Biochemist: The target is a thioredoxin domain-containing protein from Bacteria candidate phyla. Where does our antibody Fv sit on it?

Structural biologist: On a helical patch and neighbouring loops. All the structures and binding changes here come from computation rather than measurement.

Biochemist: Here is the target: MLLFFYGEECPHCHRMMPLLDRLEAEHSVKFQRLETWHNAENARKLKEYDPGGEKCGGVPFFFNINTQAFVCGEVAYEDLLPLIGDAEEADA

And the starting Fv: VH: QVQLVQSGAEVKKPGASVKVSCKASGYTFTDHMINWVRQAPGQGLEWMGWIWPKDGVTNYAQKVQGRVTMTADTSTSTAYMDLRSLRSDDTAVYYCARDLIDYDTVSLAALAVWGQGTTVTVSS VL: DIVMTQTPLSLSVTPGQPASISCKSSQSLSNILGKNYLYWYLQKPGQPPQLLIYEASNRASGVPDRFSGSGSGTDFTLKISRVEAEDVGIYYCMQDIQSPYTFGQGTKVEIK

Backbone model:
């Protein structure tokens, strides 16, 4: 399961959304997109997967539950590819 | 090429409203935020807010909160900034600006491409 | 709000000589990965601002290599190694690490 934690008013998060849309289309994967600035349940999930903020300390935050791979902040498209390694391995 | 073309100059009286348009071309309009920045005569730059055209999410500067509405028309690739209850200190050049499109690097900038500016004069 | 303070506010430079502009922020502009959300713009007379430097130190496309940016955290510098007539205008630093985005007061660069 692939997660994307974001904030509705977070401009860095919005700048990553077209990149994420491209990743989903090109690799046939789907992220659960979890708004954390106005949704308390999703904010608690963010703390669950980033306890103490040790991985990212905020948003945007990308996480693969199965592999524990993560990406923090604004990154290039190629930097997101390790998150979907299971899907890429299946295509091979 | 990426272009932002704004509507023409406006002269308004105090208490009126103004709506400035920003027509985008050369890119996928829904993939980029549009920011609005103004500059009073002889003064520096003041950020007013941004809009995310895909879903209409906005964020406004506190100074203009309650008087500004930013909208986007995805069918015409045009962003709008509507400023109400105008005062003489709203006299400024109003700019729209778009972020950078480089998804293959770590390089992003919120105000990378600018429109030509729209002069709004508020006088009695 | 993050206050951006530029110094000097005005520069008069002999053509071919270097210029240096300081920008200091009231809070760190660095994220946890060390990326600096600091930008430099030039506004030439009668024109909209144009991006010169992004992420503190990277030149935007088409910007001459006589422009360089440096710094991190709260202290940043723009340098012009040899000022030319076309470099005249007002230079602004800006941060986008958080809303509201804020600019420095501007530094007017003139040729003497």
């Amino acid at each position: 399961m692939l997660l994307f934690f974001y904030g509705e008013e977070c401009p860095h998060c919005h700048r990553m959304m077209p990149l994420l849309d491209r990743l989903e289309a090109e690799h046939s994967v789907k992220f659960q997109r979890l708004e954390t600035w106005h949704n308390a349940e999703n904010a608690r999930k963010l703390k669950e997967y980033d306890p103490g903020g040790e991985k990212c300390g905020g948003v945007p935050f990308f996480f693969n539950i199965n592999t524990q791979a993560f990406v923090c902040g604004e990154v290039a498209y190629e930097d997101l590819l390790p998150l979907i390694g299971d899907a890429e391995e299946a295509d091979a | 090429q990426v272009q932002l073309v704004q509507s023409g100059a406006e002269v308004k009286k105090p208490g009126a409203s103004v709506k400035v348009s920003c027509k985008a071309s050369g890119y996928t309009f829904t993939d980029h935020m549009i920011n609005w920045v103004r500059q009073a005569p002889g003064q520096g730059l003041e950020w007013m807010g941004w809009i995310w055209p895909k879903d209409g999410v906005t964020n406004y500067a506190q100074k203009v909160q309650g008087r500004v509405t930013m909208t986007a028309d995805t069918s015409t690739s045009t962003a709008y900034m509507d400023l109400r209850s105008l005062r003489s200190d709203d006299t400024a050049v109003y700019y729209c600006a778009r972020d950078l499109i480089d998804y293959d690097t770590v390089s992003l900038a919120a105000l990378a491409v600018w429109g030509q500016g729209t002069t709004v004069t508020v006088s009695s | 709000d993050i206050v951006m303070t530029q110094t000097p506010l005005s520069l008069s430079v002999t053509p071919g000589q270097p210029a240096s502009i300081s920008c200091k922020s009231s809070q760190s502009l660095s994220n946890i990965l060390g990326k600096n959300y600091l930008y430099w713009y030039l506004q030439k007379p009668g024109q909209p601002p144009q991006l010169l430097i992004y992420e503190a130190s990277n030149r935007a496309s088409g910007v001459p290599d006589r422009f360089s940016g440096s710094g991190s955290g709260t202290d940043f510098t723009l340098k012009i190694s040899r000022v030319e007539a076309e470099d005249v205008g007002i230079y602004y630093c800006m941060q986008d690490i958080q809303s509201p985005y804020t600019f420095g007061q501007g530094t007017k660069v003139e040729i003497k």

Structural biologist: Numbering is sequential along each chain. Binder residues carry HC or LC, for heavy or light chain; the others are the target's. Each round edits the reference, our best design so far.

Biochemist: The first round is HC D55→S / LC S99→E. What happens?

Structural biologist: A large predicted loss. HC D55 only grazes H14, and LC S99 has no steady partner. The variant cannot be placed reliably, and those sparse contacts don't explain why.

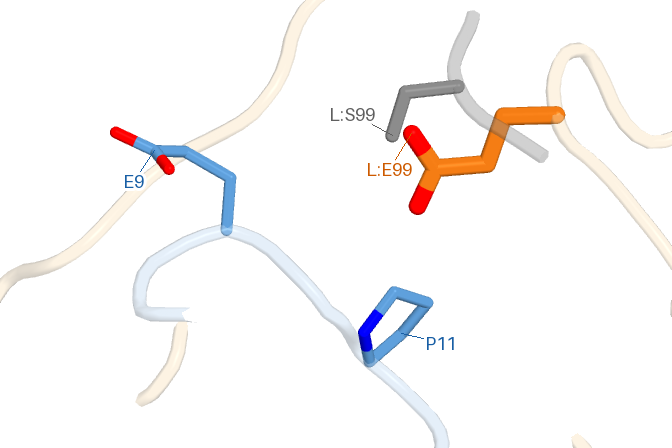
LC S99→E near target E9 and P11, with the old side chain gray, the new one orange and target residues blue. Throughout, dashed lines are the polar contacts of just the one model drawn; only those that persist from model to model count as bonds in the text.

Biochemist: And HC Y103→D / LC I32→K?

Structural biologist: Computed binding goes down. HC Y103 packs against P18 and L19 and shares a backbone hydrogen bond with Y77, while LC I32 rests on C56. Charges may disturb that packing, but the new pose is uncertain and neither edit is isolated.

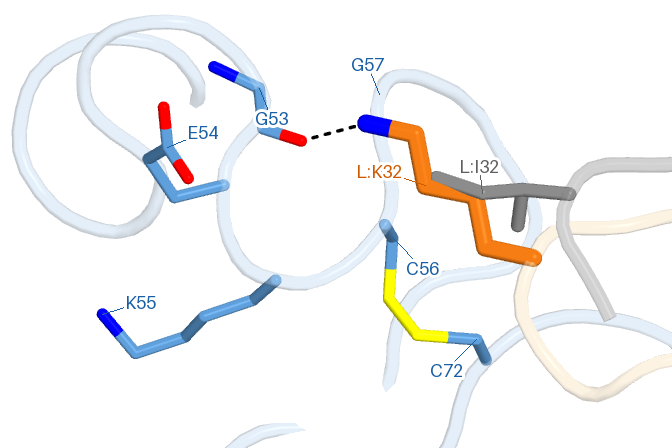
LC I32→K near target E54, K55, C56 and C72.

Biochemist: What about HC D104→V / LC I32→M?

Structural biologist: That is expected to hurt. HC D104 brushes R22 and A76, so valine may forfeit some attraction to the arginine. Without a dependable pose, methionine's fit against C56 is unknown.

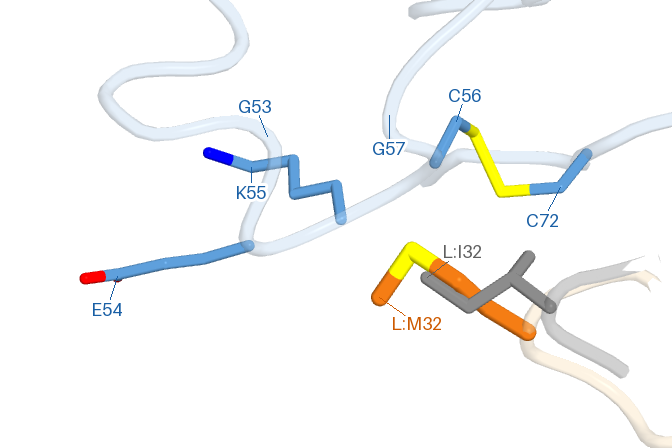
LC I32→M near target K55, C56 and C72.

Biochemist: Next, HC D99→E / LC D96→S.

Structural biologist: It is far less likely to bind, by the model. Both aspartates meet R15, LC D96 through a salt bridge, while its backbone hydrogen-bonds to H12. No clear pose emerges; lengthening one acid and removing the other plausibly upsets the arginine's surroundings.

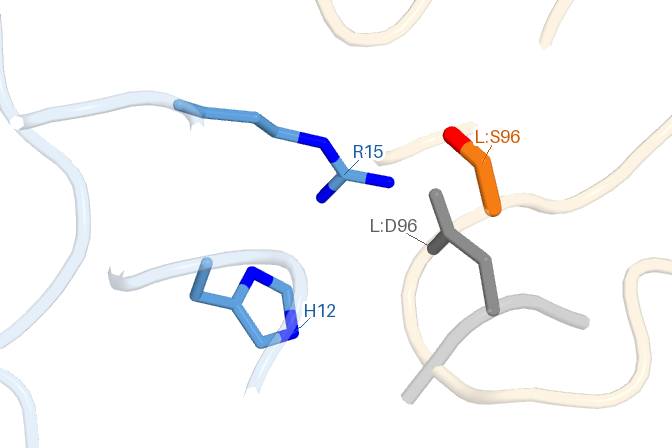
LC D96→S beside target H12 and R15.

Biochemist: How does HC D31→S / HC D99→W / HC Y103→F / LC L33→Y fare?

Structural biologist: Computed binding drops sharply, leaving no trustworthy pose. The old residues touch P18, R15, L19, Y77 and, faintly, C72. Tryptophan replacing an acid beside R15 is one suspect among several.

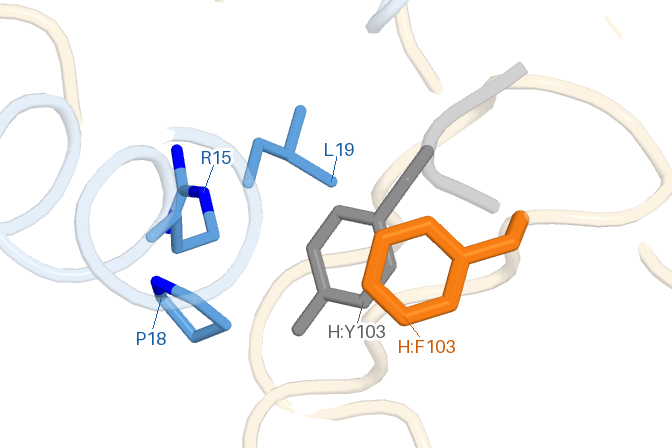
HC Y103→F near target R15, P18 and L19.

Biochemist: Then HC L100→G / HC L108→P?

Structural biologist: A predicted gain, and the new reference. HC L108 lies against E74; proline adds R15 and L19. HC D99 gains a salt bridge to R15, though HC Y103 leaves L19. HC 100 has no steady contact either way. Flexible glycine and rigid proline may together reshape CDR-H3.

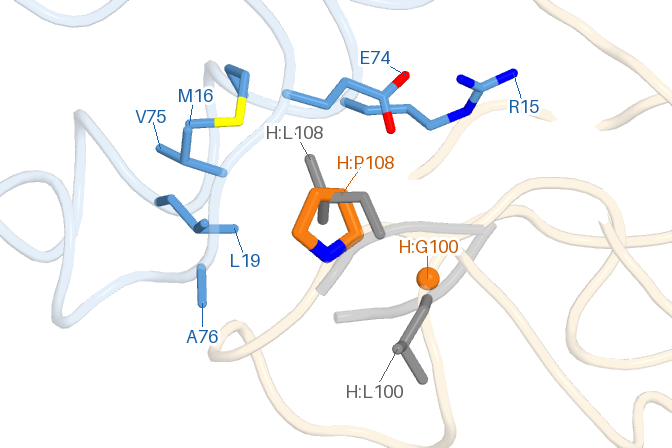
HC L100→G / HC L108→P near target R15, L19 and E74, with the old binder laid onto the new pose.

Biochemist: What does LC Y39→V do alone?

Structural biologist: It is expected to hurt. The tyrosine only skims R15 and E74, but valine loses those contacts, and HC P108 stops packing against both. The ring probably supports its neighbours.

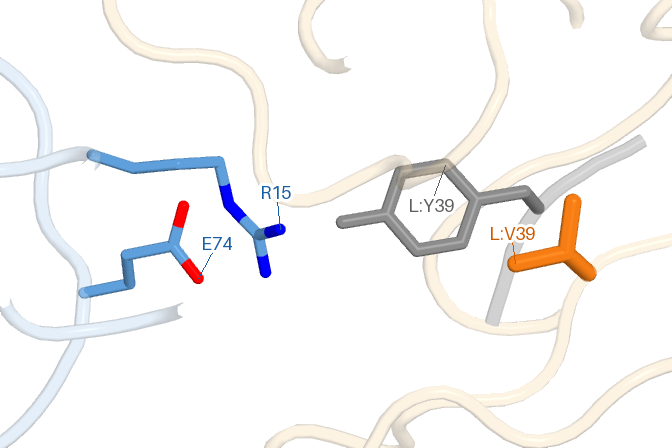
LC Y39→V near target R15 and E74.

Biochemist: And LC N31→E / LC I32→K?

Structural biologist: Computed binding is about unchanged, so the reference stays. Glutamate grazes C72 and G73 as asparagine does. Lysine keeps C56 and adds K55, while LC Y101 slips off P11. In this pairing, the loop seems to tolerate charge.

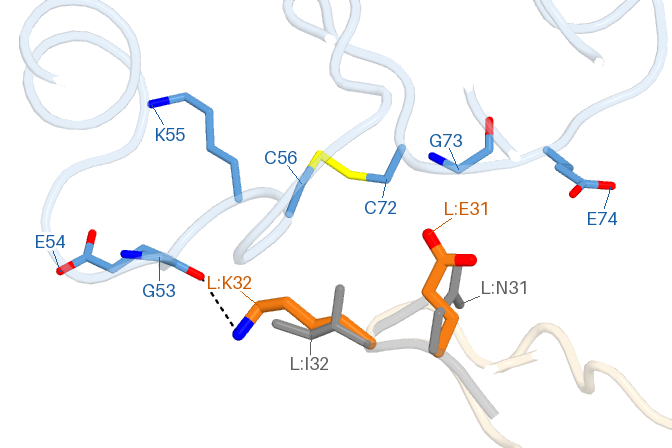
LC N31→E / LC I32→K near target K55, C56, C72 and G73.

Biochemist: What of LC Y101→R?

Structural biologist: A large predicted loss, with no settled pose. The tyrosine packs against P11 and hydrogen-bonds to R15. Arginine removes the ring and would put positive charge beside R15, a likely mismatch.

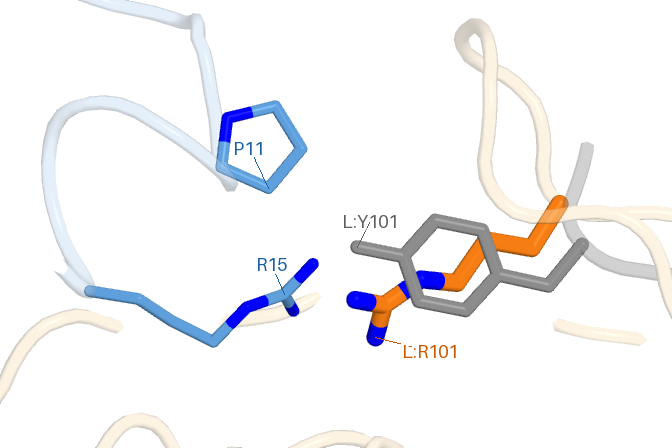
LC Y101→R beside target P11 and R15.

Biochemist: And HC T105→Y / LC Y101→P?

Structural biologist: The pair is much less likely to bind, by the model, and its placement is unclear. Proline cannot supply tyrosine's hydrogen bond to R15, which fits the previous round. Added bulk at HC 105, where threonine brushes P18 and L19, could also contribute.

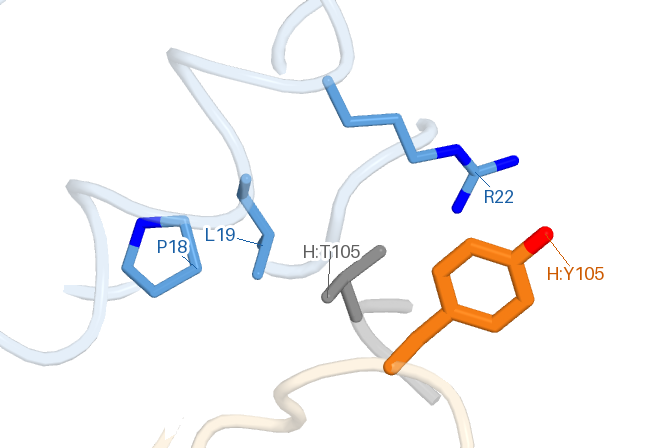
HC T105→Y near target P18, L19 and R22.

Biochemist: Now HC A110→Y / LC Y37→T / LC Y39→F / LC D96→G.

Structural biologist: Computed binding falls steeply, without a reliable pose. LC Y37 packs against H12 and E74 and hydrogen-bonds to E74's backbone, which threonine probably cannot reach. Glycine removes the LC D96 salt bridge to R15, and the other edited positions also border that arginine. Blame can't be apportioned.

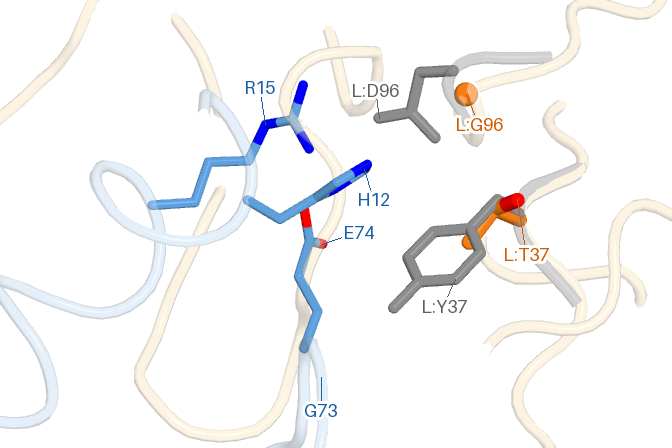
LC Y37→T / LC D96→G near target H12, R15 and E74, with the variant laid onto the earlier design's pose.

Biochemist: How about LC L33→N?

Structural biologist: It is expected to help, and becomes the reference. Leucine packs against C72; asparagine hydrogen-bonds to its backbone, and LC I32 now touches C72 too. An accessible backbone group apparently suits a polar partner.

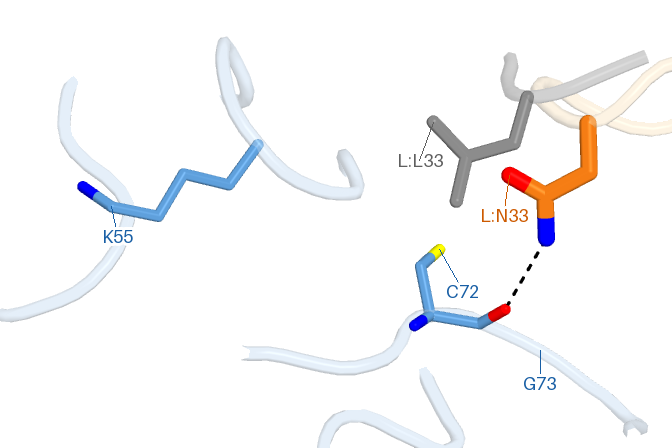
LC L33→N near target K55, C72 and G73.

Biochemist: Next is HC D31→S / LC Y39→Q / LC D96→E / LC I97→F.

Structural biologist: A predicted loss. Serine keeps P18, glutamate keeps the R15 salt bridge, and the backbone hydrogen bond to H12 shifts from LC 96 to LC 97. Glutamine loses LC Y39's light touch on R15, echoing valine, but isn't necessarily the cause.

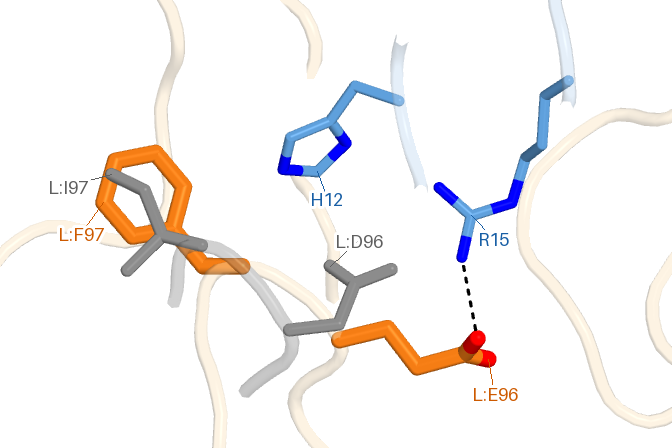
LC D96→E / LC I97→F beside target H12 and R15.

Biochemist: And HC Y103→D / HC V106→T / LC I32→F / LC S99→E?

Structural biologist: Computed binding goes up, so this is the new reference. HC 106 trades L19 packing for hydrogen bonds to R22 and, backbone to backbone, Y77. Phenylalanine's broad ring adds E54 and K55 to C56 and C72. LC E99 newly touches P11. HC 103 now lacks steady contacts with either residue, perhaps making aspartate tolerable. HC Y103→D and LC S99→E both appeared in losing pairs, so context matters.

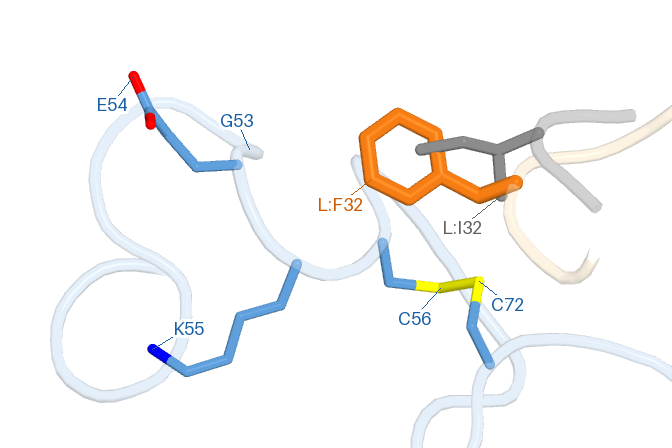
LC I32→F near target E54, K55, C56 and C72.

Biochemist: What about HC A110→S / HC A112→L?

Structural biologist: A predicted gain, and we carry it forward. HC 110 still just grazes R15, and HC 112 has no steady contact. The effect looks indirect: HC H32, HC I101 and HC S107 pick up P18, L19 and A76 respectively, while HC D31 and HC T105 lose packing.

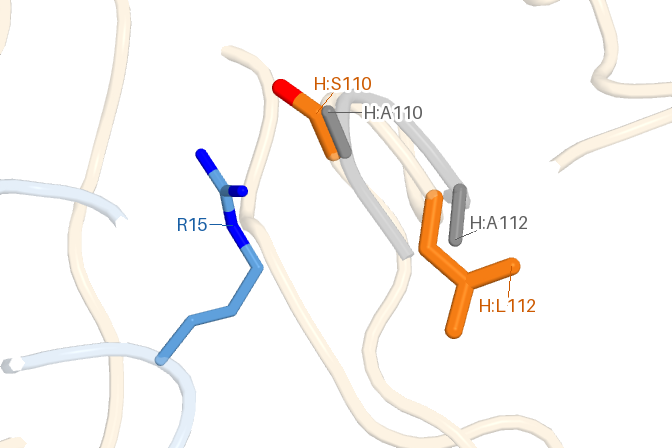
HC A110→S / HC A112→L, with target R15 drawn.

Biochemist: Which design is best overall?

Structural biologist: That last one, with a confidently modelled interface and a large predicted gain over the start: VH: QVQLVQSGAEVKKPGASVKVSCKASGYTFTDHMINWVRQAPGQGLEWMGWIWPKDGVTNYAQKVQGRVTMTADTSTSTAYMDLRSLRSDDTAVYYCARDGIDDDTTSPASLLVWGQGTTVTVSS VL: DIVMTQTPLSLSVTPGQPASISCKSSQSLSNFNGKNYLYWYLQKPGQPPQLLIYEASNRASGVPDRFSGSGSGTDFTLKISRVEAEDVGIYYCMQDIQEPYTFGQGTKVEIK

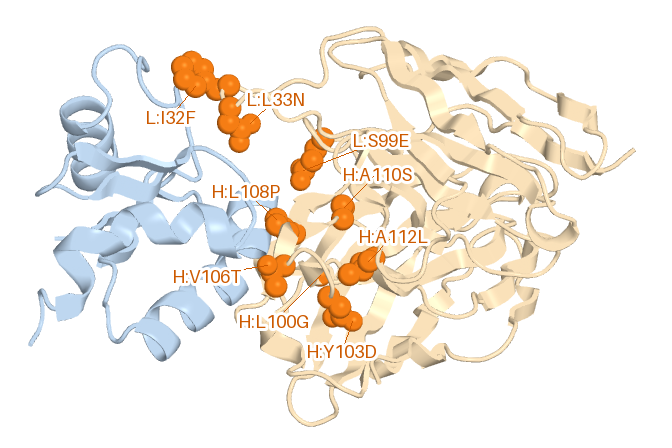
The final complex, with the target pale blue, the binder pale orange and side chains differing from the start as orange spheres.

Biochemist: So what does this target want?

Structural biologist: The predictions favor surrounding R15 with the acids HC D99 and LC D96, a hydrogen bond from LC Y101 and packing from HC P108, probably supported by LC Y39. HC M33, HC W50 and HC W52 provide bulky cover for the P11 and H14 patch, and HC I101 offers a hydrophobic partner for L19.

They also favor hydrogen bonds to the target's backbone: LC N33 to C72, LC Y37 to E74 and HC T106 to Y77. An aromatic LC 32 fits over E54 to C56, though its benefit is never isolated.

Avoid positive charge at LC 101 and shrinking LC Y39. Be wary of altering the acids beside R15, since every combination that does so is predicted to bind less well.